Target, a cyclophilin-like domain-containing protein from Chitinophaga: MSTVTIIAGIPCKPFDRQKAESGAPVISRNALRLVDFYFFNTHDDQPLYGQLQGDYCPRRYTETGKYFTDGSDSEYDLFIMPTTTTMYCSVYLEDGRFITGNTLYETREQAESDLVDGSWVGEVKFNI

Starting minibinder, 72 residues: MKEYEEYEKTRKEFEEILEKLEKKAEKSENYEIVRRGNKILILIDDKLYVLRPIDESGETYLLYIVNKAPKR

Co-folded model of the target and the binder:
């Protein structure tokens, strides 16, 4: 999944139901945020209900976030916006260079519990 | 082709429509009814109905009947 679509200057990834349901922000090709959605469990080729910001018309989409069922592009097609996640590692200074520990922790407290003298907690940010 | 139909309904009309849609859903093998905040979403067969109040007074409601996008 290396395909990127630039929407309002933002590099967006193809729509993914699991990412959207996990809270990843979603944007349409015409740069409107998806503010509400629901996947119906019916047998339907457009099972996704969606509401775009500033658009009073609710819309239906395929499970892959496409407006048209034949795969044609629409201004309403949905994409996953990048999500920034922060992790933590130990950092120390050696011969004028910053050296990081090999372990990435999910919380600052976890990284702090593994510090040695002369080290501190650094932040590592990921786009996923 | 029109992507949706929008109707303004009184509270009485809304309650009557909701009752009719719930009865229609009972006769269908392919339906789902979902409440999301102040909205009620009803998918029966291949038609999506979205019902919500217009404002906080609770006296006037909007009904959307959402069609599938036309094929190209």
């Amino acid at each position: 999944m290396s395909t990127v679509t630039i929407i309002a200057g933002i590099p967006c990834k193809p729509f993914d139901r699991q990412k959207a349901e996990s809270g990843a922000p979603v944007i349409s090709r015409n740069a409107l945020r998806l503010v509400d959605f629901y996947f119906f469990n019916t047998h339907d080729d457009q099972p996704l209900y969606g509401q775009l910001q500033g658009d009073y018309c609710p819309r239906r989409y395929t499970e892959t976030g496409k407006y048209f069922t034949d795969g044609s592009d629409s201004e309403y097609d949905l994409f996953i916006m990048p999500t920034t996640t922060t992790m933590y590692c130990s950092v120390y200074l050696e011969d004028g260079r910053f050296i990081t520990g090999n372990t990435l922790y999910e919380t600052r407290e976890q990284a702090e519990s593994d510090l040695v003298d002369g080290s501190w907690v650094g932040e590592v940010k990921f786009n996923i | 082709m029109k992507e949706y139909e929008e109707y303004e309904k009184t509270r009485k009309e809304f309650e009557e429509i909701l009752e009719k849609l719930e009865k229609k859903a009972e006769k269908s093998e392919n339906y789902e009814i979902v409440r999301r905040g102040n909205k009620i979403l009803i998918l029966i067969d291949d038609k999506l109905y979205v019902l919500r109040p217009i404002d906080e007074s609770g006296e006037t409601y909007l009904l959307y009947i959402v069609n599938k996008a036309p094929k190209r």

The site comprised target strand residues D36, F37, Y38, Y49, Q51, R59 and R60, plus loops around F40–P47, Y56–P58 and Y67–S72. All structures and binding effects here came from computation, not experiment. Each variant was built on the running best and replaced it only if predicted to be better.

## Variant 1: R36Y, L48Y, V50L

Binder R36 salt-bridged to target D36 and touched F37 and Y38. Binder L48 lay against target F40, Y49 and R60, and binder V50 against target P58. For this binder, the trio was predicted to hinder binding severely. No reliable pose emerged. Crowding or the lost salt bridge could have been responsible.

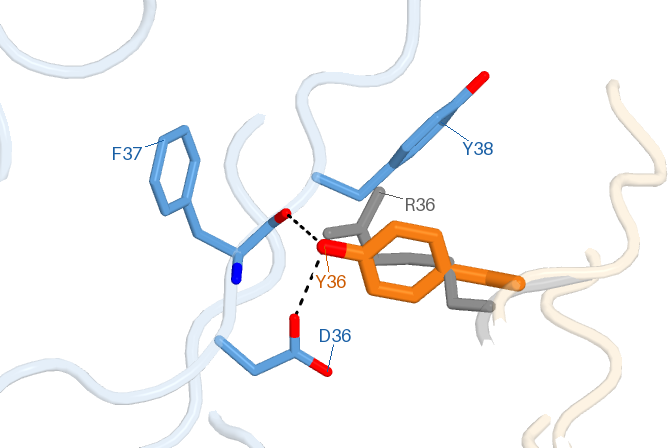
R36Y near target D36, F37 and Y38, with the old side chain gray, the new orange and target residues blue. The close-ups each come from a single predicted structure, whose polar contacts are dashed; a bond that most other predictions lack is treated as absent in the text.

## Variant 2: N30H, E32Y, L48D

Binder N30 met target T42 and H43, while binder E32 hydrogen-bonded to target Y38 and the N41 backbone. L48 again covered target F40 and Y49. Placed in the running best, these substitutions shifted predicted binding very unfavorably. The complex could not be modelled convincingly. Burying a carboxylate against aromatic rings is costly, making L48D one suspect.

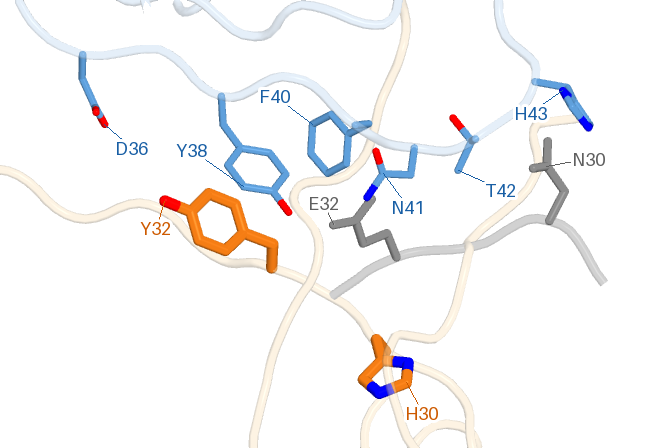
E32Y and N30H overlaid on the earlier pose, near target Y38 and F40–H43.

## Variant 3: E32R, L43Y, Y64F

Besides the hydrogen-bonding E32, this changed binder L43, which rested on target F40 and T42, and binder Y64, on target P58. The variant was predicted to bind far worse. With no dependable pose, charge reversal at 32 and bulk at 43 both remained possible explanations.

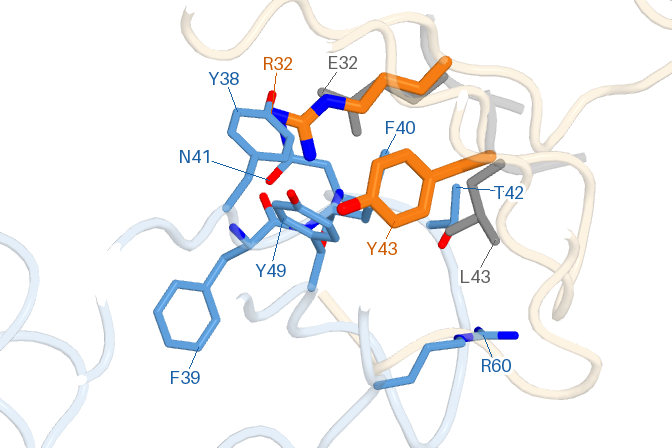
E32R and L43Y overlaid on the earlier pose, near target Y38, F40, T42 and R60.

## Variant 4: N30Q, D45E, L48I

Binder N30 bonded to the target's H43 backbone, binder D45 grazed target D44, and L48 sat on target F40, Y49 and R60. The variant kept its predicted affinity. Q30 made little contact, E45 stayed peripheral, and I48 retained all three partners, suggesting that a similarly sized hydrophobe fitted there.

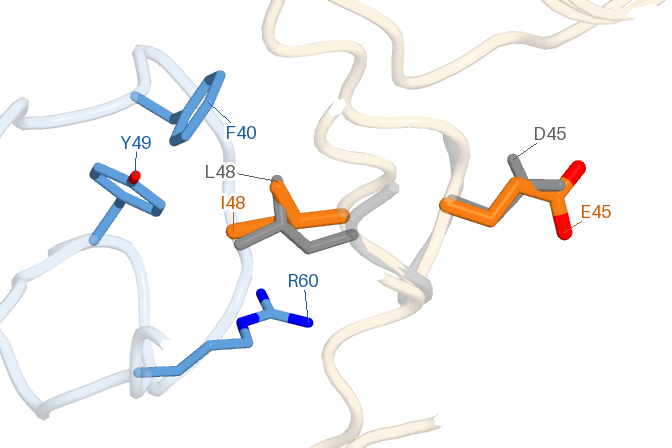
L48I and D45E, with target F40, Y49 and R60.

## Variant 5: K68R

Binder K68 salt-bridged to target D44 and D45 and leaned on Q46 and R60. The modelled effect was to leave binding as it was. Arginine kept both bridges but put its charge near target R60, apparently an even trade.

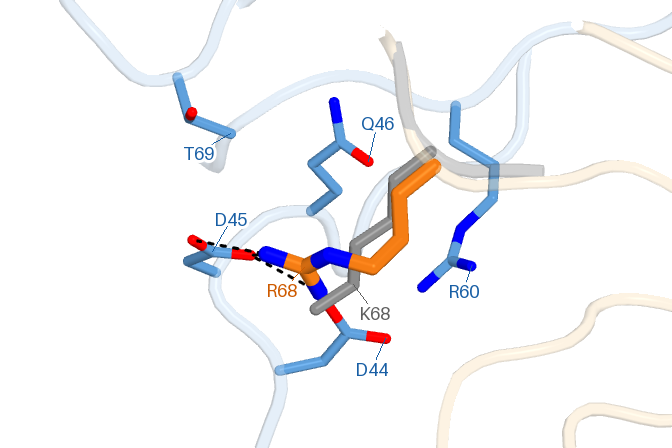
K68R among target D44, D45, Q46 and R60.

## Variant 6: E3D, Y4A, L41F

Binder E3 salt-bridged to target R59 and both hydrogen-bonded to and lay against Y67. Binder Y4 touched target C57, and binder L41 touched target F40 and Y49. This variant was expected to bind more weakly than the running best. Most contacts survived, but the shorter D3 stopped packing on target Y67, and binder E32 and V50 lost packing too. No single cause was isolated.

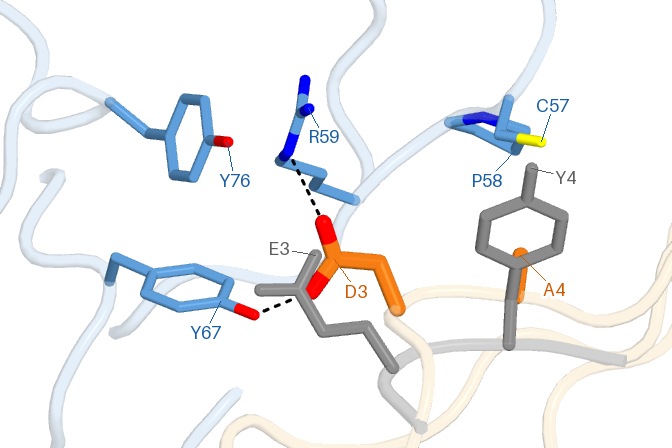
E3D and Y4A near target C57, R59 and Y67.

## Variant 7: E3T

This changed only binder E3, the partner of target R59 and Y67. The substitution was predicted to hinder binding. Threonine held no steady contact, and binder Y4 slipped off target C57. The position probably needed glutamate's reach, perhaps along with its charge.

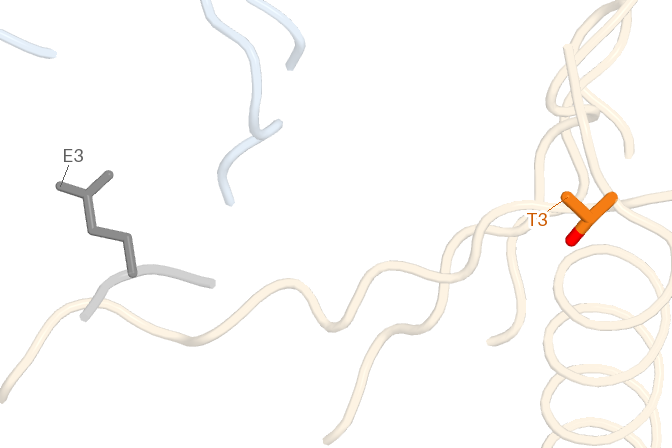
E3T, with the old binder laid onto the new pose and no target residue close enough to draw.

## Variant 8: L48R, K71R, R72Q

Binder L48 covered target F40, Y49 and R60. In the binder's tail, K71 brushed target T69, and R72 met target F68, D70 and S72. Together these substitutions shifted computed binding sharply for the worse. No credible pose remained, possibly because R48 brought positive charge into a largely nonpolar spot beside target R60.

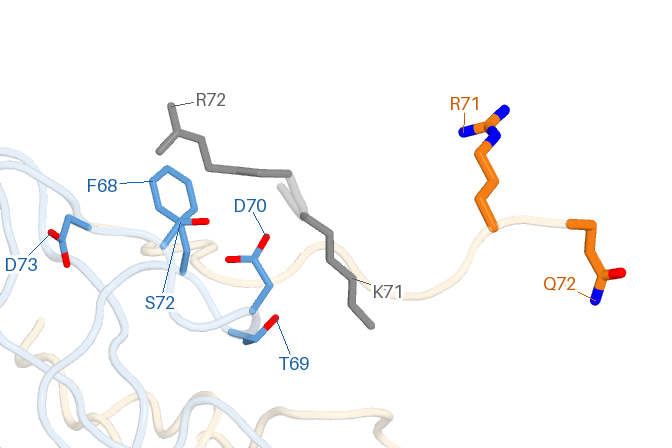
R72Q and K71R overlaid on the earlier pose, near target F68, T69, D70 and S72.

## Variant 9: D46E, L48A, P70F

Binder D46 hydrogen-bonded through its backbone to target R60, L48 packed against that same arginine, and binder P70 skimmed target F68. The variant was predicted to bind much worse, and its placement was uncertain. Alanine may have left a cavity over target F40 and Y49, though losing proline's rigidity could also have mattered.

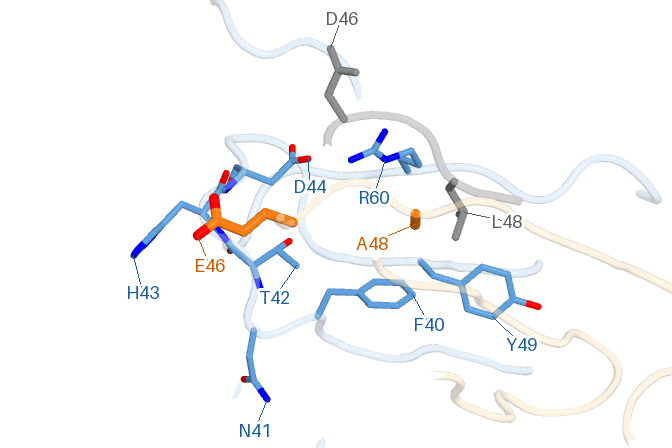
L48A and D46E overlaid on the earlier pose, near target F40, D44, Y49 and R60.

## Variant 10: L43M

Binder L43 lay on target F40 and T42. The L43M variant gained predicted affinity and became the running best. Methionine kept both contacts and also reached target R60. Its longer, flexible side chain probably filled space that branched leucine could not.

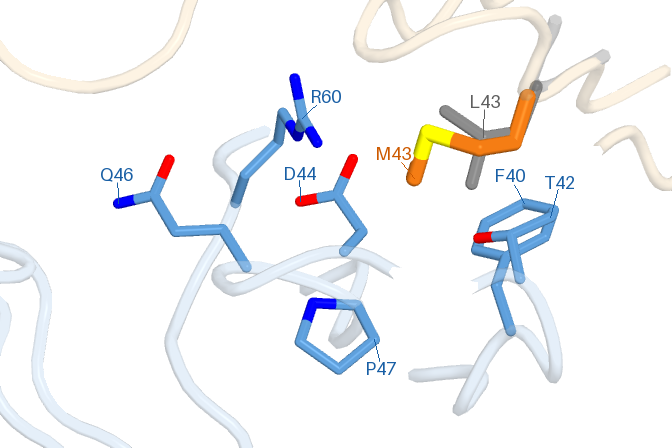
L43M with target F40, T42, D44 and R60.

## Variant 11: Y4T, R36H, Y64F

Binder Y4 touched target C57, binder R36 engaged target D36, F37 and Y38, and binder Y64 touched target P58. The combination strengthened predicted binding, and all three were carried forward. T4 stayed on target C57, H36 replaced the salt bridge with a hydrogen bond, and F64 spread across target Y56, C57 and P58. Binder E6 also picked up target Y56, and binder L41 target Y38. Broader packing may have explained the gain, but no substitution could be credited alone.

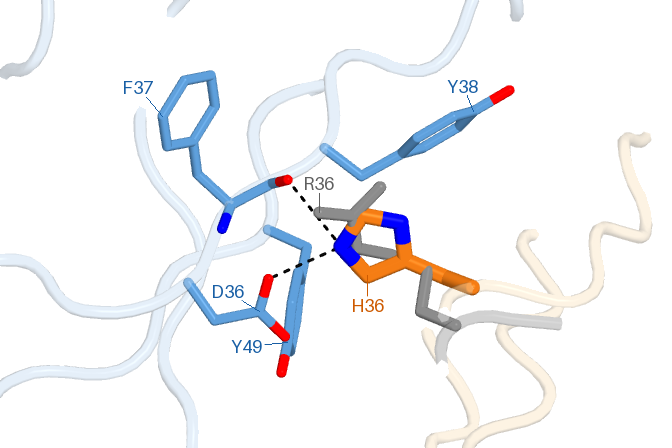
R36H with target D36, F37, Y38 and Y49.

## Variant 12: K68H

Binder K68 now salt-bridged only to target D45 and rested on Q46. Predicted binding was on par with the running best. Histidine kept just the Q46 contact, so the bridge seemed to be worth little.

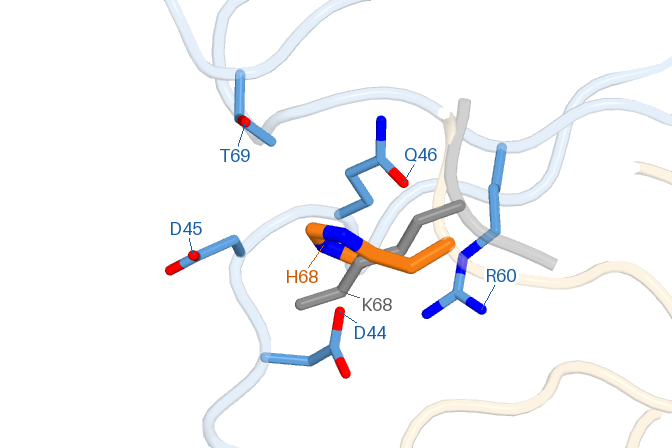
K68H near target D44, D45, Q46 and R60.

## Variant 13: V50Y

Binder V50 packed against target Y49 and P58. For this binder, V50Y hindered binding in the prediction. Tyrosine kept both partners, but binder V66 lost its backbone hydrogen bond to target R60. The large ring may have nudged the neighboring strand out of position.

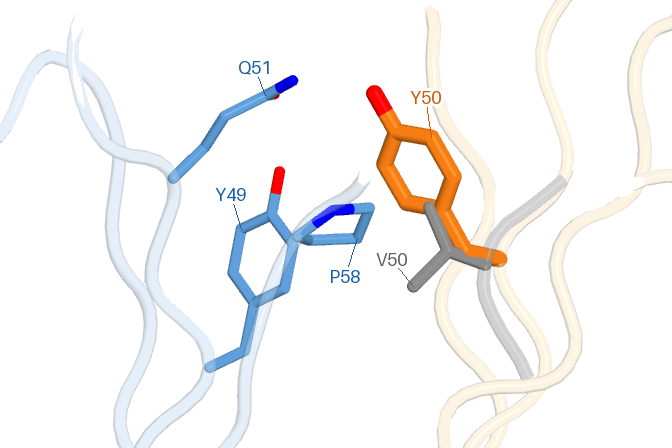
V50Y with target Y49, Q51 and P58.

## Variant 14: L48E, V50G, A69S

Binder L48 and V50 together covered target F40, Y49, P58 and R60, while binder A69 touched target Y67 and F68. In the running best, these substitutions shifted predicted binding very unfavorably. No trustworthy pose was found. All three reduced hydrophobic surface, and glycine may also have destabilized its strand.

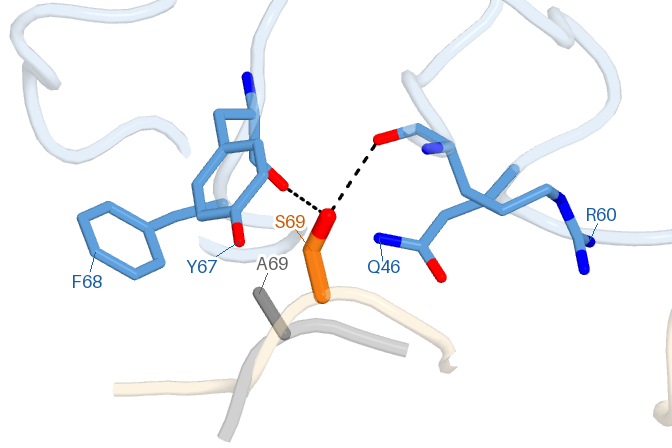
A69S near target Q46, R60, Y67 and F68.

## Variant 15: R72V

Binder R72 lay against target F68 and S72. The variant was predicted to bind about as well. Valine gave up that packing and made a backbone hydrogen bond to target D70, suggesting that the terminal side chain mattered little.

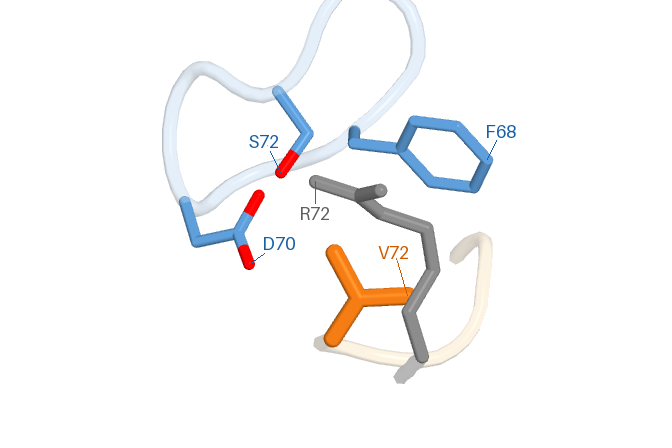
R72V with target F68, D70 and S72.

## Variant 16: E6V, L62R, K68F

Binder E6 hydrogen-bonded to and packed against target Y56, which binder L62 only grazed. Binder K68 contacted target D45 and Q46. The variant gained computed affinity, and all three joined the running best. V6 kept the packing, R62 both hydrogen-bonded to and lay against target Y56, and F68 merely brushed target R60. Better coverage of Y56 was a plausible cause, though the substitutions were not separated.

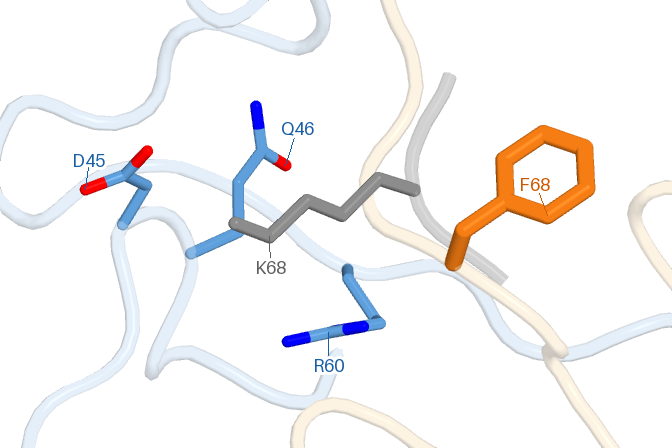
K68F near target D45, Q46 and R60.

## Variant 17: F64Y

Binder F64 spanned target Y56, C57 and P58. Restoring tyrosine left predicted binding essentially unchanged. Its new hydrogen bond to the target's Y56 backbone came as binder R62 lost its own bond to that residue, so the two may have cancelled.

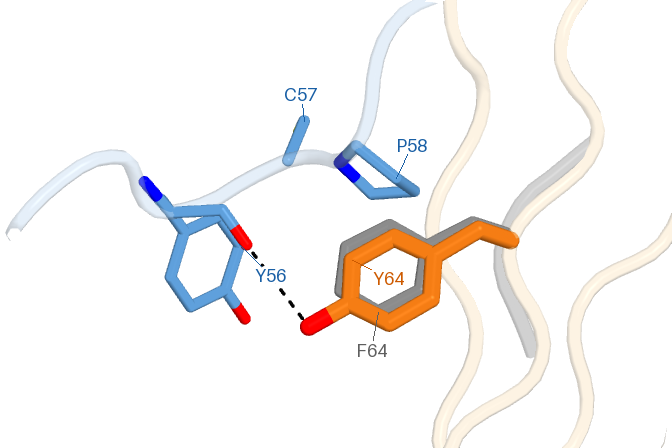
F64Y with target Y56, C57 and P58.

## Variant 18: K71N

Binder K71 made only glancing contact with target F68. The variant was expected to bind far more weakly than the running best. Yet N71 hydrogen-bonded to target Q46, R60 and Y67, while binder E3 lost its bond to target Y67 and binder N30 its hold on target H43. The tail may have rearranged the interface, but these contacts did not explain so large a drop.

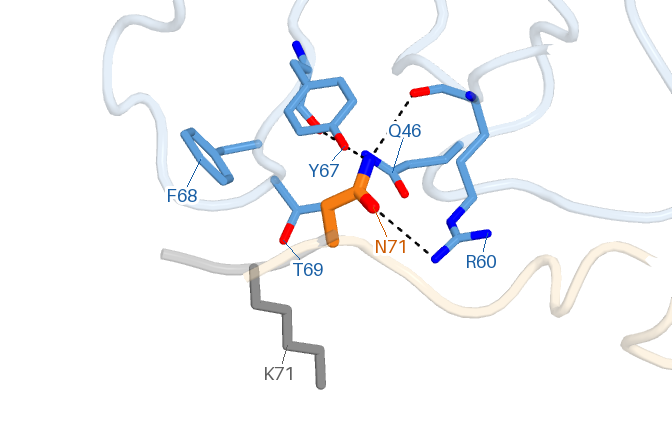
K71N among target Q46, R60, Y67 and F68.

## Variant 19: E32H, K47L, L48N

Binder E32 engaged target Y38, F40 and N41, binder K47 skimmed target R60, and L48 covered target F40, Y49 and R60. The trio was predicted to hinder binding severely, leaving no convincing pose. A polar amide at 48 and the loss of E32's hydrogen bonds were both plausible causes.

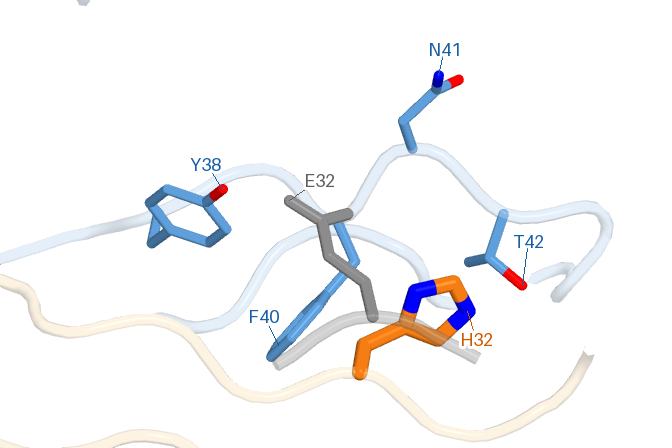
E32H near target Y38, F40, N41 and T42.

## What this target wants

The overall best was variant 16, carrying Y4T, E6V, R36H, L43M, L62R, Y64F and K68F. It was predicted to bind far better than the start, with a confidently modelled interface.

Final sequence: MKETEVYEKTRKEFEEILEKLEKKAEKSENYEIVRHGNKILIMIDDKLYVLRPIDESGETYRLFIVNFAPKR

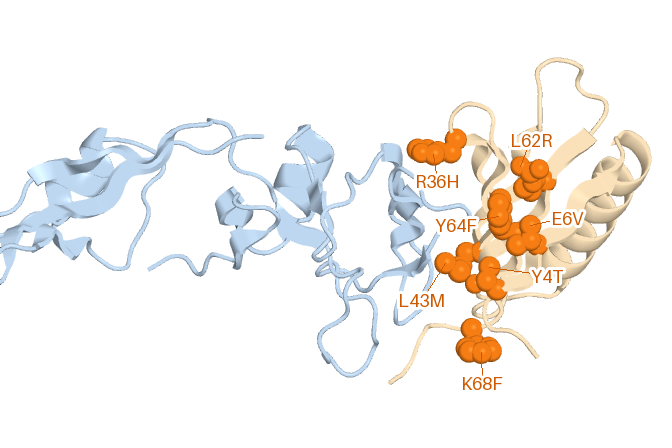
The final complex, target pale blue and binder pale orange, with side chains that differ from the start as orange spheres.

The predictions favored a hydrophobic center over target F40, Y49, P58 and R60: leucine at binder 41, methionine at 43, leucine or isoleucine at 48, and a compact valine at 50. Around it, they favored binder E32 and H36 hydrogen-bonding along target D36–N41, E3 reaching target Y67, and V6, R62 and either phenylalanine or tyrosine at 64 covering target Y56–P58. Binder positions 68 and 72 were tolerant.

They disfavored shortening binder E3, tyrosine at 50 and asparagine at 71. Every variant that replaced E32, or made 48 charged, polar, tiny or aromatic, fared far worse in the models, though always alongside other substitutions. The safest reading was to keep E32 and a medium-sized aliphatic side chain at 48.